Reshaping a nanobody against a bacterial kinase association domain

A phenylalanine on a helix meets two loops of the starting nanobody, offering them a flat, oily surface amid several charged residues. It belongs to the target, a calcium/calmodulin dependent protein kinase II association domain from Pseudomonadota. All structures and binding effects here are computed, and only experiments could confirm them.

Target sequence: MKRNLAERAQQLQGPRYRGARSTLVNWTEAVAAGQIEGILKLYAPDAVLVPTLSNEIVFSEDDRRRYFEFFLSDGVPSCEIKRDEVRIDQQNSTVLIGGIYCFVFPRKSGVEKVPARFLFTFEEFGTRWLITGHHSSRCV

Starting nanobody: QVQLVESGGGLVQPRGSLRLSCAASGFDLSDFTVSWYRQAPGKEREMVSTITAIGGSTNYSDSVKGRFTISRDNAKNTVYLHMNSLKPEDTAVYYCNARDWISSPWGQGTQVTVSS

Modelled complex:
Amino acid sequence: MKRNLAERAQQLQGPRYRGARSTLVNWTEAVAAGQIEGILKLYAPDAVLVPTLSNEIVFSEDDRRRYFEFFLSDGVPSCEIKRDEVRIDQQNSTVLIGGIYCFVFPRKSGVEKVPARFLFTFEEFGTRWLITGHHSSRCV
Amino acid sequence: QVQLVESGGGLVQPRGSLRLSCAASGFDLSDFTVSWYRQAPGKEREMVSTITAIGGSTNYSDSVKGRFTISRDNAKNTVYLHMNSLKPEDTAVYYCNARDWISSPWGQGTQVTVSS
Repeated sequence: MKRNLAERAQQLQGPRYRGARSTLVNWTEAVAAGQIEGILKLYAPDAVLVPTLSNEIVFSEDDRRRYFEFFLSDGVPSCEIKRDEVRIDQQNSTVLIGGIYCFVFPRKSGVEKVPARFLFTFEEFGTRWLITGHHSSRCV
Repeated sequence: QVQLVESGGGLVQPRGSLRLSCAASGFDLSDFTVSWYRQAPGKEREMVSTITAIGGSTNYSDSVKGRFTISRDNAKNTVYLHMNSLKPEDTAVYYCNARDWISSPWGQGTQVTVSS
């Protein structure tokens, strides 16, 4: 049974959603800026990354750094969120955002678009919302 | 055991064509940036062509642009170098390199000889 529209609209105006959404937006901006440290600071120290360009699970901060250095090494894309859905767990202050984003790479002849599926989890740490889980895979 | 194996080299006449293959075993090549390099006797290894991990963008050295084409077949876990309009100057051992965020394995090379 789907949640009613009034309850969902109220959750999307709450501080949990705004905090998690802000971190997601900051993530897309850090990627587009090619700023490795800007990306890494958005992840919790023990965050789990299951990334597009690896069959390995990326768990440590050092491995996340190496992964994003590789991801950005052949060009810095913009990242456009095309569609998303959100789940908010108010009891544990956890937000899940899943959807489709598209990486847009500038190339010699136009642009190259790489759509991917994503799932992020966020938790509140002090005054900040950090990514605790991130899965990304190429669209079929 | 992680391996890259090049094949398809050989002796060919000028203006001839060859297709080199770089086949991966023990790992999935689809998430790697793959480059072809070549090394002629007494010279340093030089980049020939690259195909990126994400998006599949290609790049070529000036000496091979318009004559060589790099392509990727993820179903066969293989990257190809299609070489056309071959010249004696293309004579070299051709090496395949794959890199991702963890590793950068190399193949053992395949000899291409273009006779005059």

That phenylalanine is target F70. Both chains are numbered sequentially, without an antibody numbering scheme. Each candidate is made from the parent sequence, the best design so far, and compared with it.

The first candidate alters the binder's CDR2 loop: T to V at position 52, A to V at position 53 and G to R at position 55. The threonine rests on target D74, the alanine on target L53 and F70, and the glycine grazes target E112 and V114. The result is a large predicted loss, with no reliable bound structure. The bulky arginine may crowd the site, though no single replacement can be blamed.

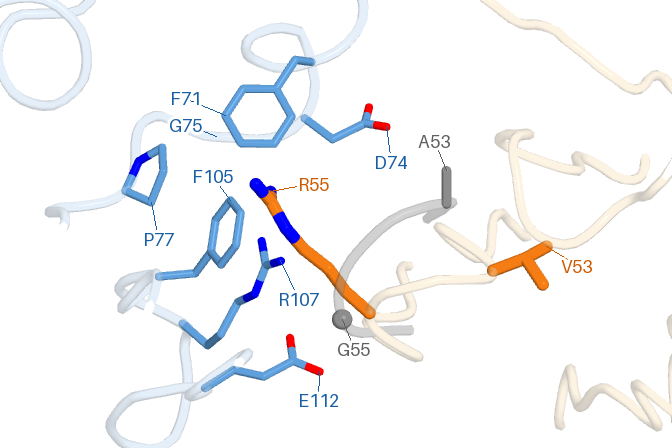
Binder G55 to R and A53 to V on the parent's pose (old side chains gray, new orange), with target D74, F105 and R107 in blue. The close-ups each come from a single predicted structure, whose polar contacts are dashed; the text follows the consensus of the predictions, so the two can differ.

Next come D to S at position 28, S to T at position 57 and R to K at position 99. The aspartate brushes target N55, the serine lies against target R107, and the arginine bonds to target S73 and D74. Predicted binding is reduced. The pose becomes uncertain, leaving the cause open.

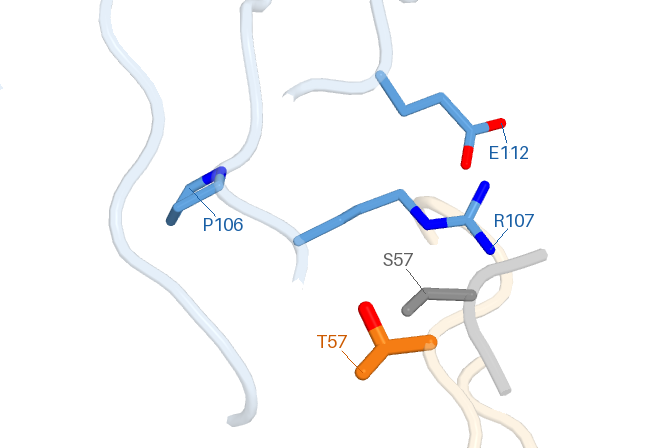
Binder S57 to T, with target P106, R107 and E112.

Another candidate pairs D to I at position 31, in CDR1, with G to T at position 55. The aspartate touches target L53 and forms a salt bridge with target R138, while the glycine makes little contact. This brings a predicted gain, and both replacements enter the parent sequence. Binder I31 lies along the target loop from L53 to N55. Binder T55 meets target F105 and hydrogen-bonds to target R107 and E112, a mixed patch that plausibly suits threonine's methyl and hydroxyl. Together these contacts seem to outweigh the lost salt bridges, including that between binder R99 and target D74.

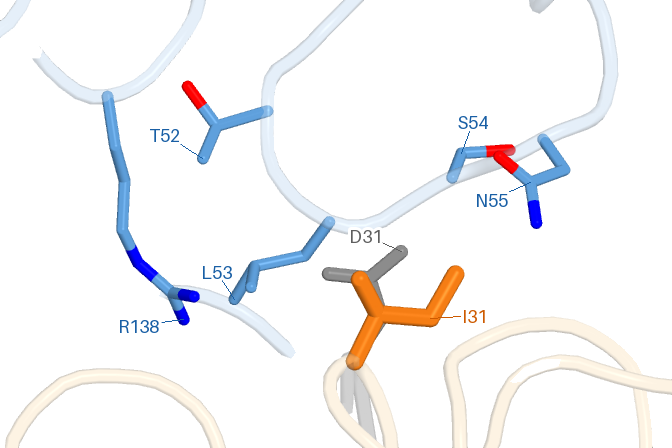
Binder D31 to I, with target L53, S54, N55 and R138.

In CDR3, D to S at position 100 shortens a residue that leans on target F70. Predicted binding falls sharply, and no dependable pose emerges. In this parent, the aspartate may help hold the loop in shape.

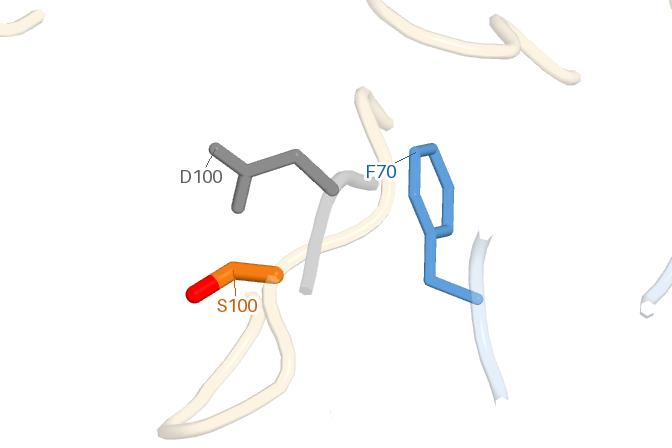
Binder D100 to S on the parent's pose, with target F70.

The next candidate combines S to G at position 30, I to P at position 31 and T to S at position 55. The old residues respectively graze target R138, cover target L53 to N55, and engage target F105, R107 and E112. Predicted binding is essentially unchanged, so the parent stays. Proline covers the same loop, and serine keeps the hydrogen bonds while losing F105, which may explain the even result.

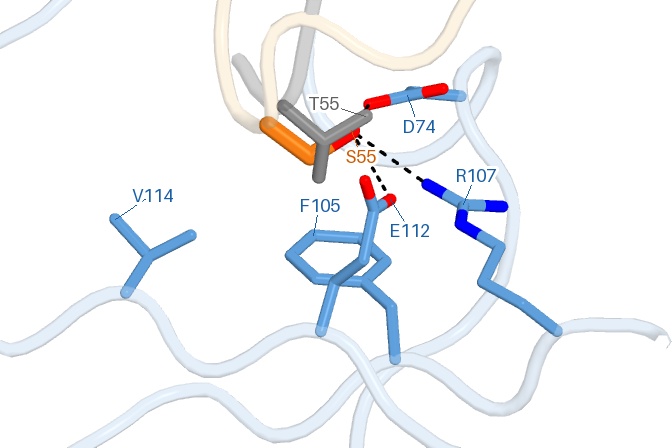
Binder T55 to S, with target F105, R107 and E112.

D to E at position 100 keeps the charge beside target F70 but adds a carbon. A large predicted loss follows, without a trustworthy pose. Negative charge alone is apparently not what the aspartate supplies.

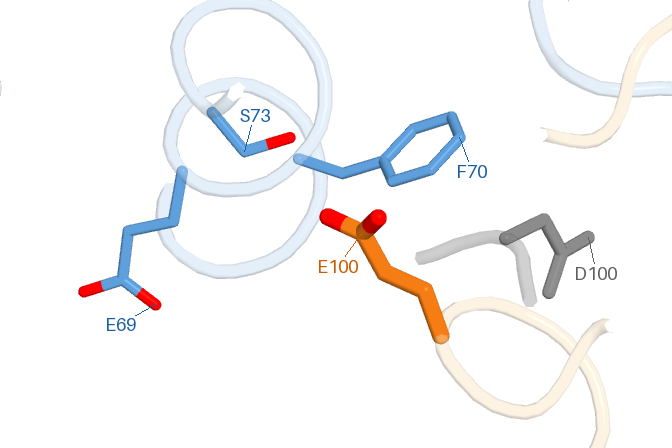
Binder D100 to E on the parent's pose, with target E69, F70 and S73.

Three replacements arrive together: A to V at position 53, D to S at position 100 and I to K at position 102. The alanine contacts target L53, F70 and R138, the aspartate target F70, and the isoleucine target E56 and, through a backbone bond, R66. Predicted binding is improved, and all three are carried forward. Binder K102 forms a salt bridge with target E56, valine keeps alanine's contacts with more nonpolar surface, and serine only skims F70. The serine was harmful alone, so one or both companions probably compensate: a replacement's effect can depend on its neighbours.

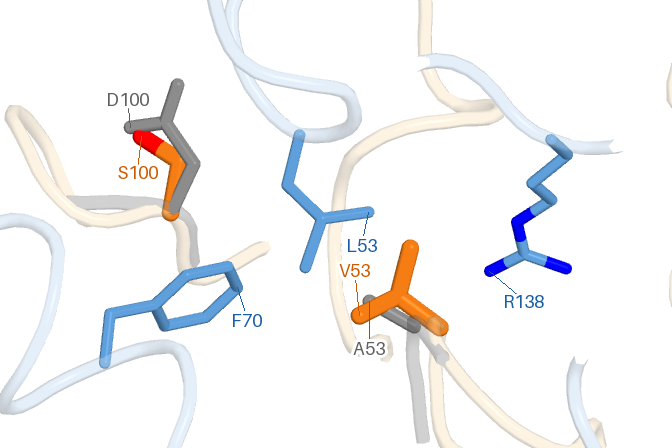
Binder A53 to V and D100 to S, with target L53, F70 and R138.

G to D at position 56 changes a CDR2 residue with no lasting target contact. It yields a predicted gain and joins the parent sequence. The aspartate itself hardly reaches target D74, but binder I54 gains a backbone hydrogen bond to that residue and binder T55 settles against it. The benefit is probably indirect, with the removal of a flexible glycine favouring a loop shape that fits.

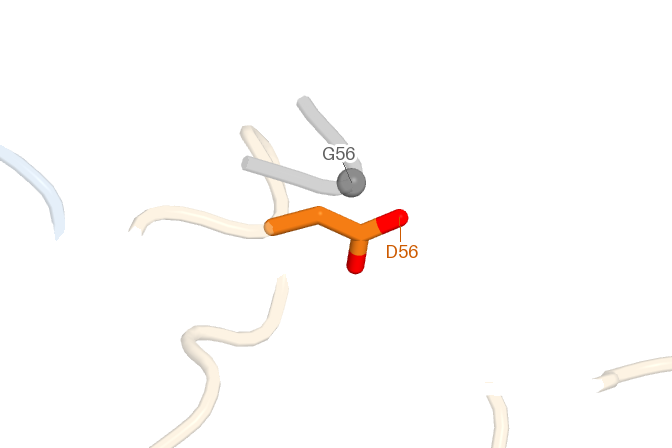
Binder G56 to D, with no target residue near enough to draw.

Back in CDR3, R to H at position 99 accompanies W to Y at position 101. The arginine now only brushes target F70 and S73. The tryptophan hydrogen-bonds to target S54 and nestles among target V58, D63, R66, Y67 and F70. The pair gives a predicted loss. Histidine rests on F70, and tyrosine keeps the hydrogen bond but no longer reaches D63. The smaller ring may fill the site less well, although histidine could share the blame.

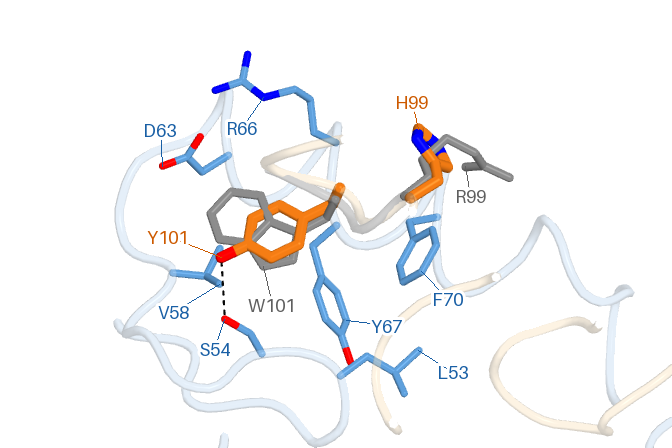
Binder W101 to Y and R99 to H, with target S54, D63, Y67 and F70.

A further candidate spans all three loops: I to F at position 31, T to S at position 55 and R to L at position 99. The isoleucine covers target L53 to N55, the threonine bonds to target D74 and R107, and the arginine skims target F70 and S73. Predicted binding is greatly reduced, and the binder cannot be placed with confidence. Serine was tolerated in an earlier combination, so suspicion leans toward phenylalanine or leucine, though the parent has changed since.

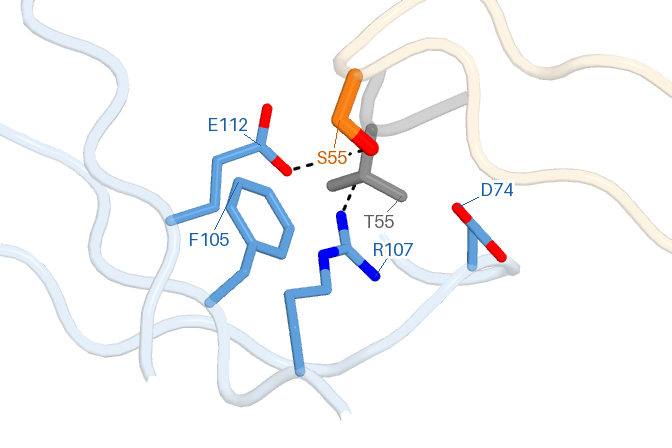
Binder T55 to S, with target D74, F105, R107 and E112.

K to R at position 102 exchanges the salt-bridge partner of target E56. Predicted binding holds about level, and the parent keeps lysine. Arginine makes the same bridge, suggesting that either long, positive side chain serves.

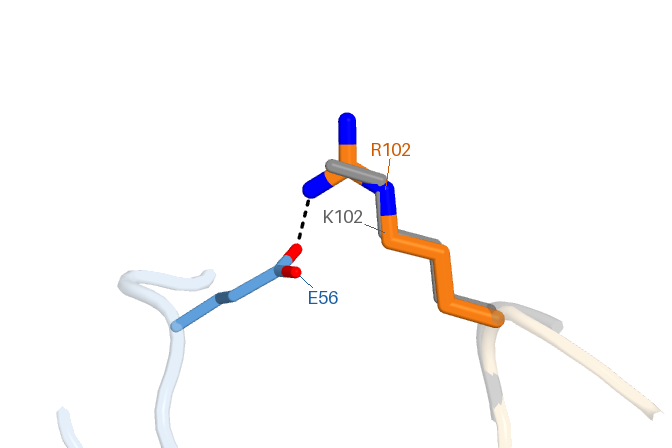
Binder K102 to R, with target E56.

S to I at position 100 puts a branched, nonpolar side chain where serine lightly touches target F70. The predicted loss is large, with no credible pose. Despite the aromatic ring nearby, the loop may lack room for isoleucine, as it may have for glutamate.

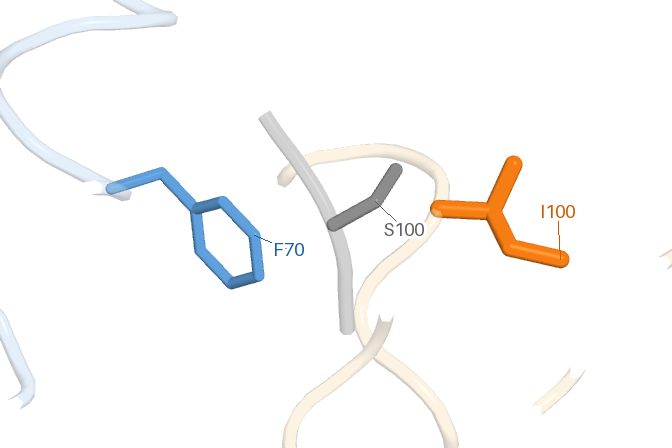
Binder S100 to I on the parent's pose, with target F70.

T to E at position 52 comes with S to Y at position 100. The threonine hydrogen-bonds to target D74, and the serine sits at the edge of target F70. Predicted binding drops steeply, and the pose is unresolved. Repulsion between glutamate and D74 is one plausible cause, and crowding by tyrosine is another.

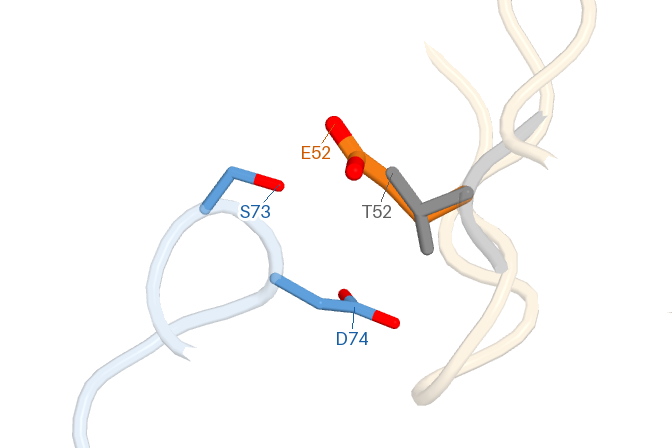
Binder T52 to E on the parent's pose, with target S73 and D74.

The next pair is T to F at position 55 and K to H at position 102, replacing residues that bond to target D74 and R107 and to target E56, respectively. The outcome is a large predicted loss. Phenylalanine touches target F105, E112 and V114 but makes none of threonine's hydrogen bonds, and binder I54 loses target D74 and F105. Histidine, mostly uncharged at neutral pH, touches E56 without a salt bridge. Either loss of polar contacts could matter.

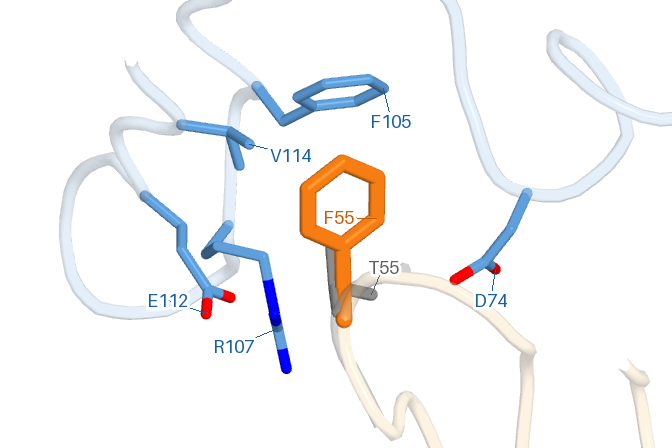
Binder T55 to F, with target D74, F105, R107, E112 and V114.

R to S at position 99 trims a long side chain in faint contact with target F70 and S73. Predicted binding is about the same, and the parent is retained. Serine still grazes F70, while binder S100 presses closer to it. The arginine seems to contribute little by now, which makes tyrosine the likelier culprit in the earlier histidine and tyrosine pair, without proving it.

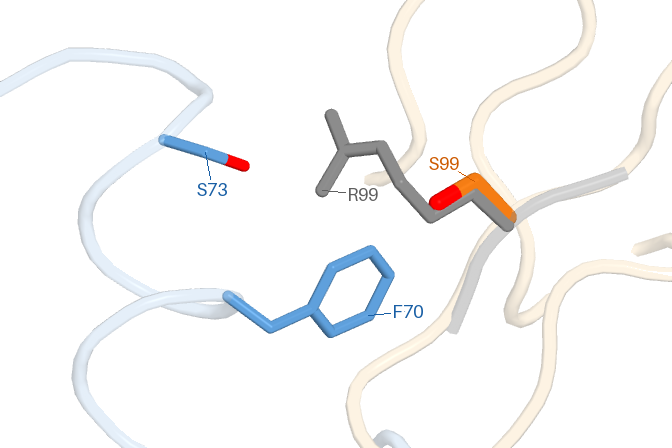
Binder R99 to S, with target F70 and S73.

Another candidate joins T to D at position 55 with W to F at position 101. The threonine sits among target D74, F105, R107 and E112, and the tryptophan bonds to target S54 and reaches target D63. Predicted binding is much reduced. Aspartate gains a salt bridge with R107 but lies near the equally negative E112, and binder T52 and I54 lose their hydrogen bonds to D74. Phenylalanine, smaller and without a hydrogen-bond donor, gives up both the S54 bond and the D63 contact. Both replacements may contribute.

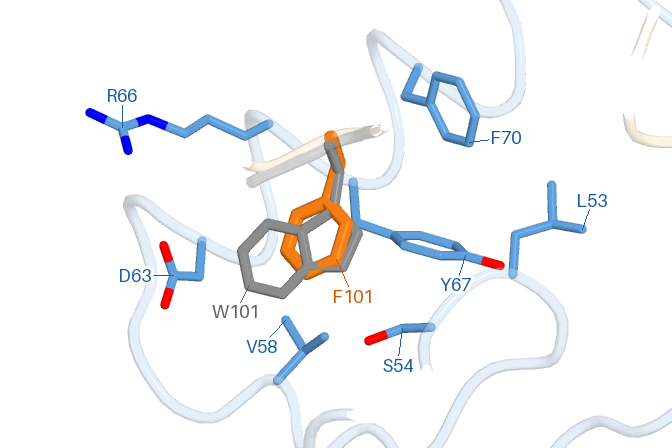
Binder W101 to F, with target S54, V58, D63, Y67 and F70.

The best design overall carries I31, V53, T55, D56, S100 and K102. It shows a large predicted gain over the start, with a confidently modelled interface.

Final sequence: QVQLVESGGGLVQPRGSLRLSCAASGFDLSIFTVSWYRQAPGKEREMVSTITVITDSTNYSDSVKGRFTISRDNAKNTVYLHMNSLKPEDTAVYYCNARSWKSSPWGQGTQVTVSS

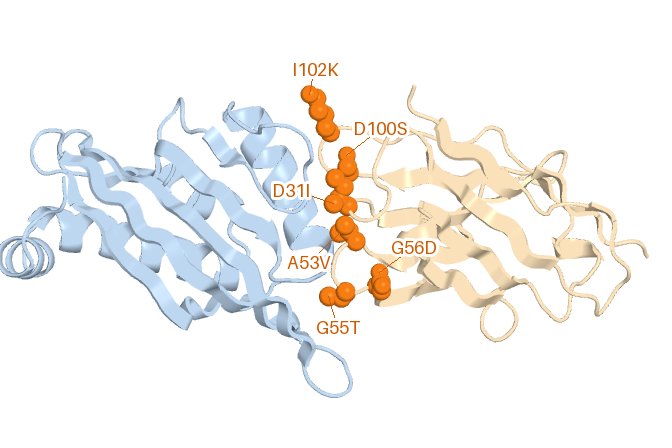
The final complex, with the target pale blue, the binder pale orange and side chains that differ from the start as orange spheres.

The predictions favour a binder that combines nonpolar cover with well-placed polar groups. Binder I31, V53 and I54 surround target L53, with the last two also reaching target F70, F71 and F105 between them. Small hydroxyl-bearing residues suit binder positions 52 and 55, bonding to target D74 and, from 55, to target R107, while aspartate at 56 appears to support that loop. In CDR3, the preference is for tryptophan at 101, spanning target S54, D63 and F70, and lysine or arginine at 102, facing target E56. Binder position 99 can do without its arginine.

The predictions argue against residues larger than aspartate at binder position 100. On the weaker evidence of combined replacements, they also disfavour acids at 52 or 55, bulky side chains at 55 and smaller rings at 101.